# A minibinder against the protochlorophyllide reductase iron-sulfur protein

We start with a helical minibinder of 84 residues, which lays its first helix and its tail against the light-independent protochlorophyllide reductase iron-sulfur ATP-binding protein. All structures and binding outcomes here are predictions, with no measurements behind them.

The target: MKMKMAITGKGGVGKTTFSAIMSKIYAEEGYNVLAVDADPDPNLALALGFPKEISDEIVPISEMKKLVAERTNSTPGSFGKMFKINPKVDDIPERYCKEYKGVRLLTMGTVDTGGTGCFCPENVLLKKLTSHLMLQNKDIVIMDMEAGIEHLGRGTAQGVDVFIVVVEPGIRSIQTFKHVKKLAKDIGIEKIFVVANKIRNKKDEEFVLENVDEKECLGFIHYSDTVGSSDRVNQSPYDSNKETVQEVKNIKQKLEMGVF

The starting design: GRAANMRLFMRWIDHVWDALDFEGEAKKESAEELIDDIDAEIEKGLSKNMRKMAGQFKKIARLIKDGEAEKVAEEVVDVNFGDN

Along helix 1, binder Phe9 and Met10 rest against target Phe119, Ile13 and Val16 cover target Ile85, and Asp21 forms a salt bridge with target Lys128. The tail runs beside target Met82 to Ile85, where binder Val77 makes a backbone hydrogen bond with target Phe83. Each mutant is built on the best design so far, our working design, and compared with it.

## Around target Ile85 and Asn86

Our first mutant changes Val72 to Leu, and predicted binding is weaker. In binder helix 4, valine sits against target Asn86, whereas leucine only grazes it. The longer side chain may fit less comfortably, and we keep valine.

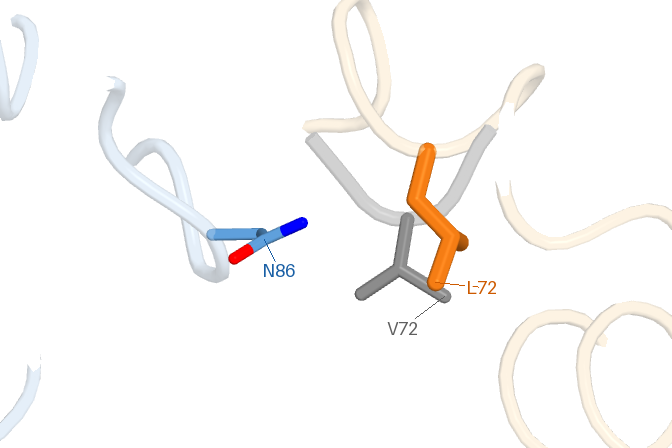
Val72 to Leu beside target Asn86, with the old side chain gray, the new one orange and the target blue. Here and below, any dashes link polar atoms that lie close in one sampled model; some don't hold up in repeat predictions, and the text doesn't count them.

Glu75 to Tyr comes out behind in the prediction. Either side chain in this binder loop only skims target Phe83 to Ile85. The cost may be indirect, since binder Leu20 loses target Asn86 and binder Asp21 loses target Ser131 and Leu135. Glutamate stays.

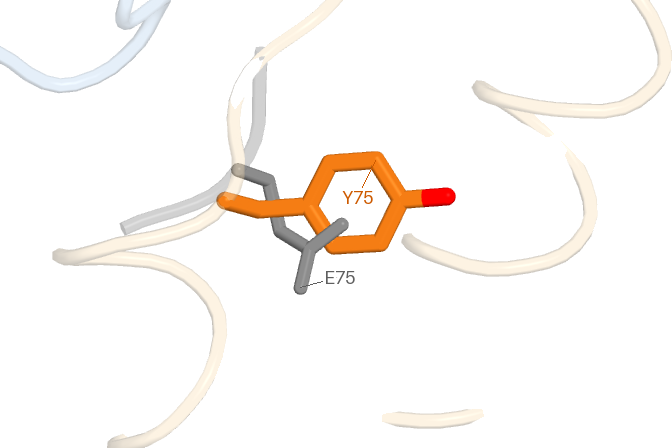
Glu75 to Tyr, with no target residue near enough to draw.

With Ile60 to Val, the modelled interaction is about the same. Both residues reach target Ile85 from binder helix 3, so the extra methyl group seems dispensable. Having gained nothing, we retain isoleucine.

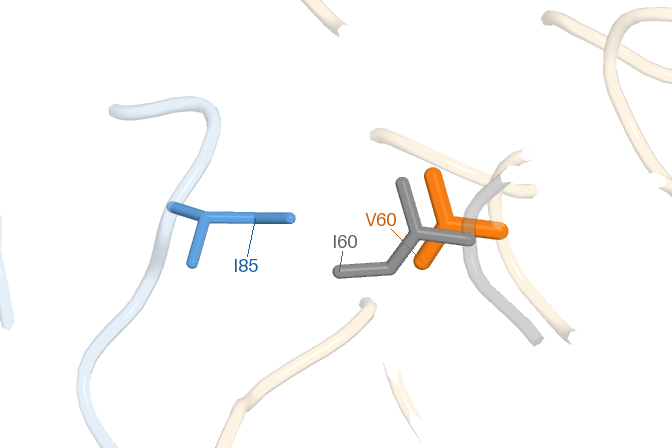
Ile60 to Val beside target Ile85.

Pairing Ile13 to Lys with Glu74 to Asp gives a far poorer predicted binder. Isoleucine lies against target Ile85 and Phe119, while glutamate hardly meets target Lys84. The mutant cannot be placed reliably, so we have no new contacts to read. Burying a charge among hydrophobic groups is a plausible cause, but the substitutions are not separated, and both are dropped.

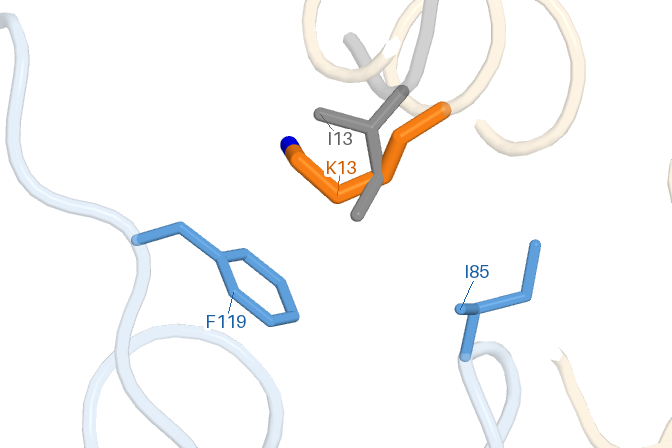
Ile13 to Lys with target Ile85 and Phe119.

## Helix 1 and the loops

Now take Trp17 to Gln: the modelled interaction gets stronger. Tryptophan hydrogen-bonds to the backbone of target Ile85 and leans on target Val124 and Lys127. Glutamine keeps that bond and adds one to the backbone of Val124. Its slim amide can both donate and accept hydrogen bonds, which probably suits it to bridging these target segments. Gln17 enters the working design.

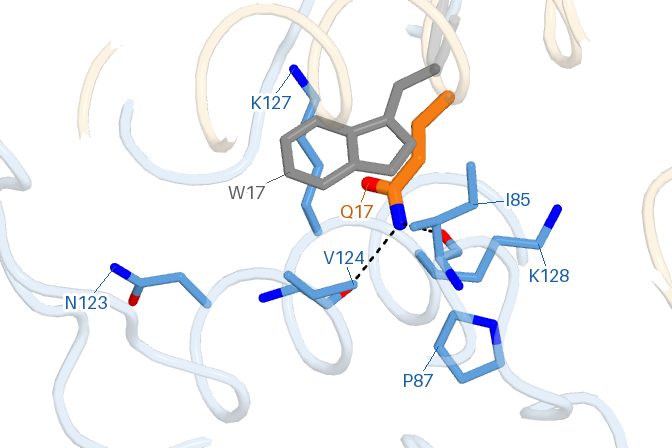
Trp17 to Gln among target Ile85, Val124, Lys127 and Lys128.

Phe22 to Leu together with Phe57 to Tyr is predicted to be severely damaging. Binder residue 22 keeps target Gly155 but loses Arg154, and residue 57 largely withdraws from target Ile85. A new salt bridge from binder Glu33 to target Arg154 apparently cannot make up for the lost packing. Either substitution could be responsible, and both phenylalanines stay.

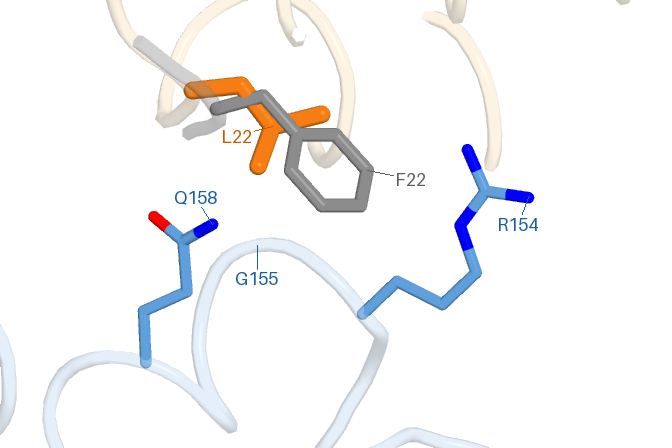
Phe22 to Leu near target Arg154, Gly155 and Gln158.

Arg7 to Thr with Glu23 to Ser is predicted to be tolerated, without real gain. Threonine gives up most of arginine's contact with target Gly117, and serine loses a faint touch on target Gln158. These contacts seem to matter little, and the working design stands.

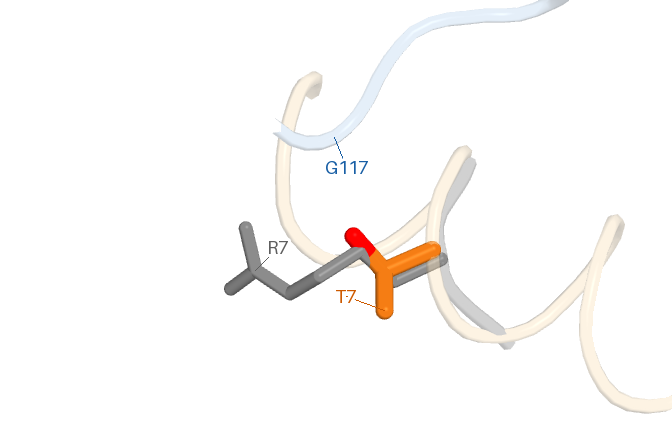
Arg7 to Thr beside target Gly117.

When we combine Ile13 to Phe and Asp78 to Asn, predicted binding is much weaker. In the working design, isoleucine nestles among target Phe83, Ile85 and Val124, and aspartate meets target Met82. The mutant has no dependable placement. An aromatic ring may overcrowd that site, though the tail substitution could contribute. Neither is kept.

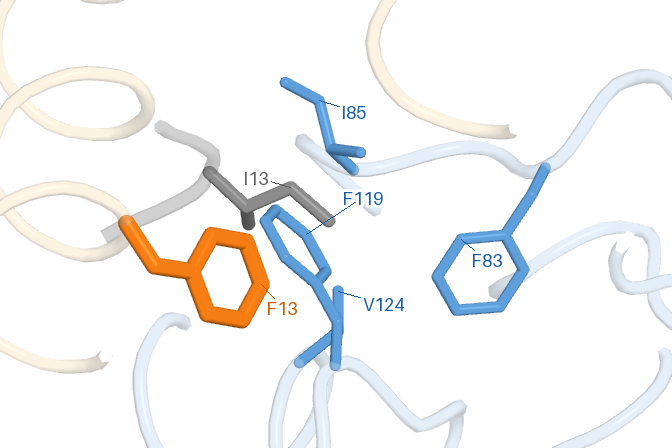
Ile13 to Phe among target Phe83, Ile85, Phe119 and Val124.

Phe9 to Met plus Gln17 to Ile makes a poorer predicted binder. Methionine holds target Phe119 but lets go of Phe83. Isoleucine touches target Lys127, yet its hydrocarbon side chain cannot replace glutamine's hydrogen bonds to the target backbone. Either loss may matter, and we discard the pair.

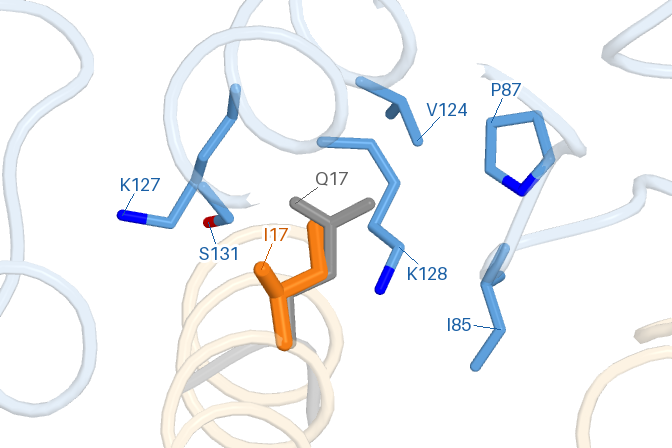
Gln17 to Ile among target Ile85, Val124, Lys127 and Lys128.

Ile13 to Thr, on its own, comes out ahead in the prediction. Threonine remains against target Ile85 and Val124 while releasing Phe83. Meanwhile binder Phe9 reaches target Ile85, and binder Gln17 reaches target Lys128. Perhaps the smaller side chain lets its neighbours settle closer. We carry Thr13 forward.

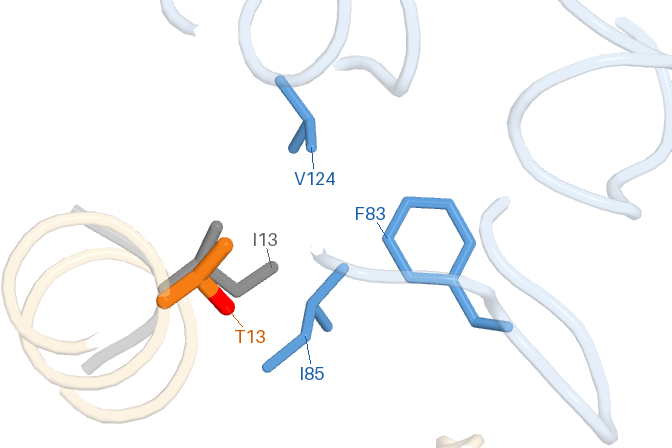
Ile13 to Thr with target Phe83, Ile85 and Val124.

## The tail, helix 4 and the face of helix 1

Asp78 to Glu leaves predicted binding essentially unchanged. Both acids lie against target Met82, and the tail trades a backbone hydrogen bond with that residue for one with target Lys81. The exchange may simply balance out, and this mutant is not adopted.

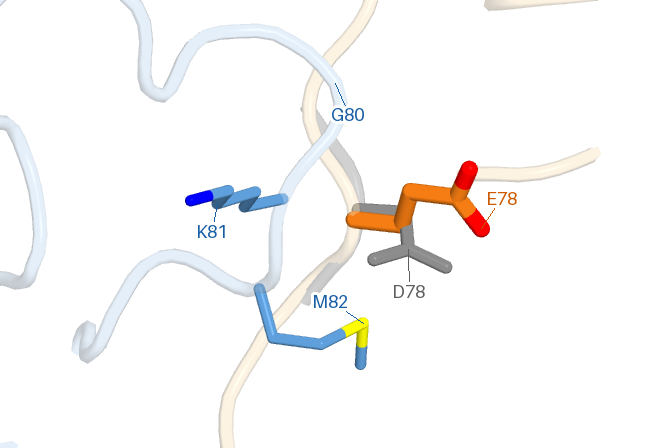
Asp78 to Glu beside target Gly80, Lys81 and Met82.

Combine Asp14 to Tyr with that same Asp78 to Glu, and we get a better predicted binder. Residue 14 keeps its contact with target Lys127 and now extends to target Asn123, while residue 78 stays on target Met82. Because Glu78 alone makes little difference, tyrosine probably supplies the gain, perhaps through its broader surface. Both join the working design.

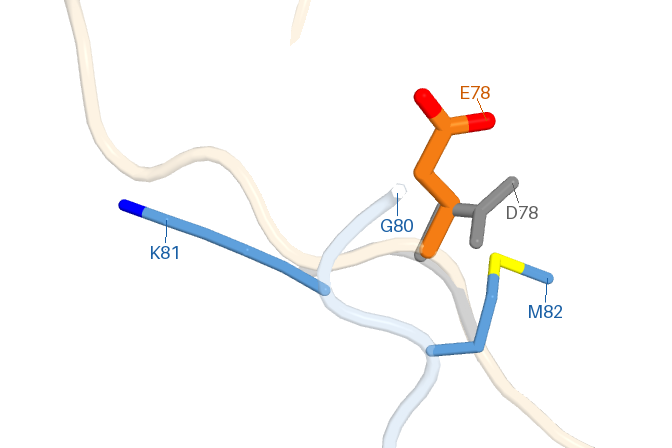
Asp78 to Glu in the double mutant, with target Gly80, Lys81 and Met82.

Ala73 to Asp with Val76 to Phe is predicted to be advantageous. Alanine scarcely reaches target Asn86, whereas aspartate hydrogen-bonds to it and makes a backbone hydrogen bond with target Lys84. Phenylalanine keeps valine's contacts with target Met82, Phe83 and Lys84 and adds the target's own Asn73. Polar bonding, wider packing or both could explain the gain, and we keep the pair.

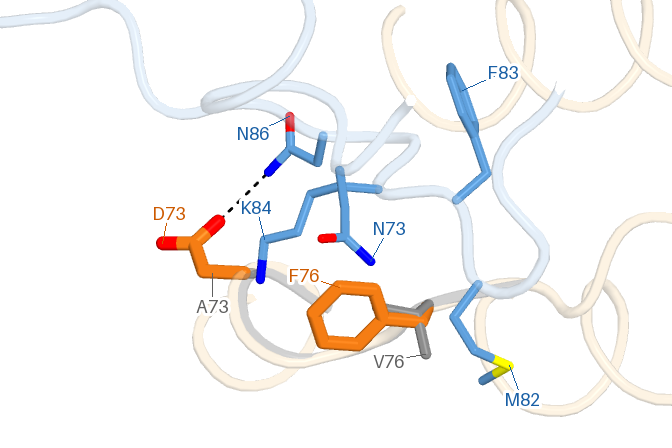
Val76 to Phe and Ala73 to Asp with target Asn73, Met82, Phe83, Lys84 and Asn86.

With Arg2 to Tyr and Phe81 to Ile, the modelled interaction gets weaker. Arginine has no lasting target contact, and binder Phe81 rests on target Phe119. Both replacements meet target Phe79 instead, and binder Met10 also loses target Phe119. Uncovering that ring may be the cost, so we leave these substitutions behind.

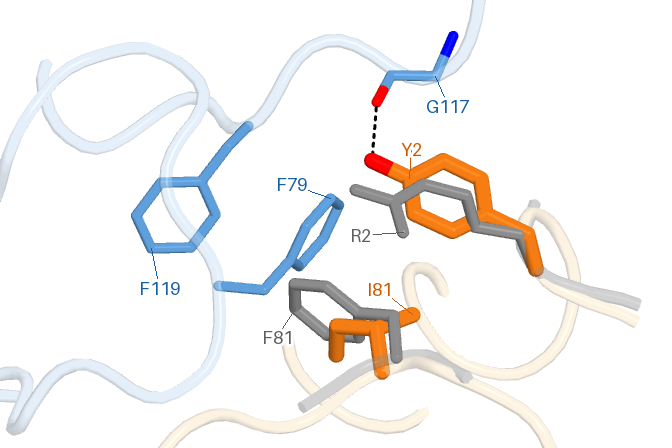
Phe81 to Ile and Arg2 to Tyr with target Phe79, Gly117 and Phe119.

Gln17 to Phe alongside Glu78 to Arg falls far behind in the prediction. Phenylalanine touches target Ile85, Val124 and Lys127 but forfeits glutamine's hydrogen bonds. Arginine loosens the contact with target Met82 and brings positive charge near target Lys81. Both effects could hurt, and the working design is unchanged.

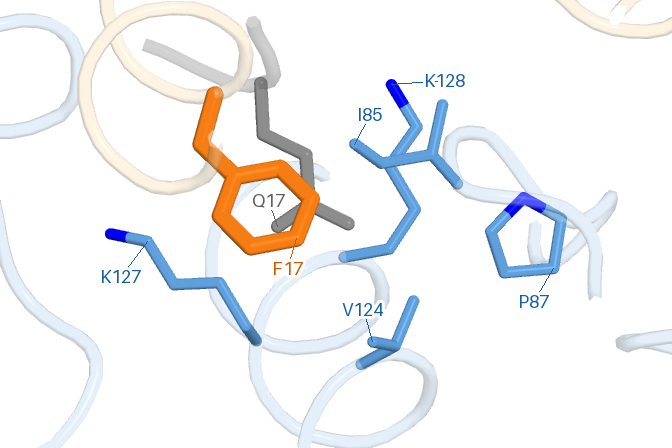
Gln17 to Phe among target Ile85, Val124, Lys127 and Lys128.

Val77 to Tyr makes predicted binding much weaker. Valine sits against target Ile85 while its backbone bonds to target Phe83. Tyrosine loses both interactions and merely brushes target Lys81 to Phe83, suggesting that its bulk displaces this part of the tail. Valine stays.

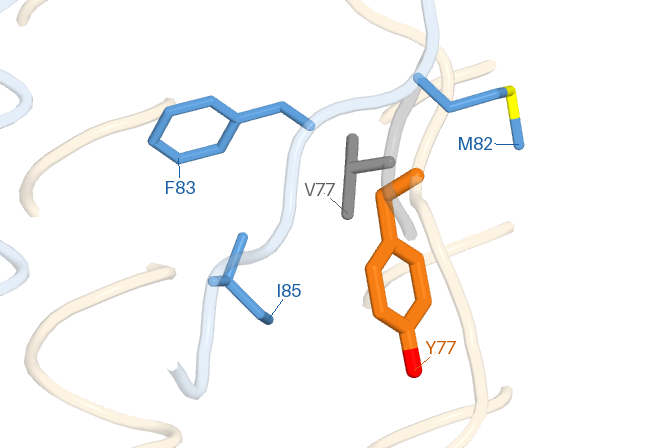
Val77 to Tyr beside target Met82, Phe83 and Ile85.

## The whole interface

The best design carries Ile13 to Thr, Asp14 to Tyr, Trp17 to Gln, Ala73 to Asp, Val76 to Phe and Asp78 to Glu. Its predicted binding is far stronger than the starting design's, and its interface is modelled with confidence.

Its sequence: GRAANMRLFMRWTYHVQDALDFEGEAKKESAEELIDDIDAEIEKGLSKNMRKMAGQFKKIARLIKDGEAEKVDEEFVEVNFGDN

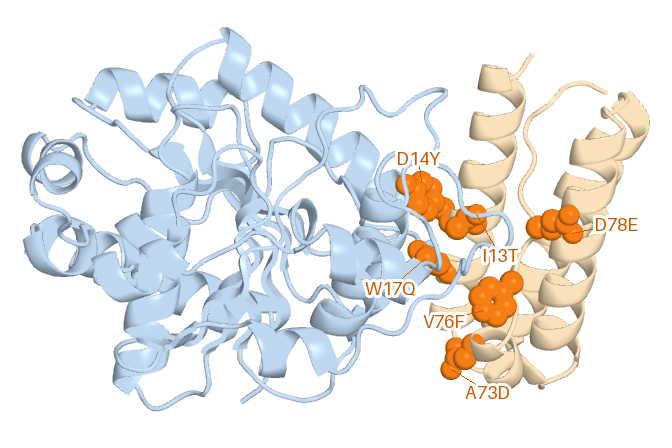
The final complex, with the target pale blue, the binder pale orange and side chains that differ from the start as orange spheres.

So what does this target want? The predictions favor a binder that surrounds target Ile85, keeps target Phe119 covered with hydrophobic side chains, and pairs its tail with the backbone around target Phe83. On binder helix 1, they favor a small threonine at 13, a tyrosine at 14, and a glutamine at 17 that bonds to the backbone of target Ile85 and Val124. Further along the binder, they favor Asp73 and Phe76 as a pair, with compact valines at 72 and 77. Either acid serves at 78, and either isoleucine or valine at 60.

The clearest thing to avoid is a bulky ring like tyrosine at binder position 77. With less certainty, because these substitutions come in pairs, the predictions also argue against large or charged residues at 13, purely hydrophobic ones at 17, and giving up the binder's phenylalanines at 9, 22, 57 and 81.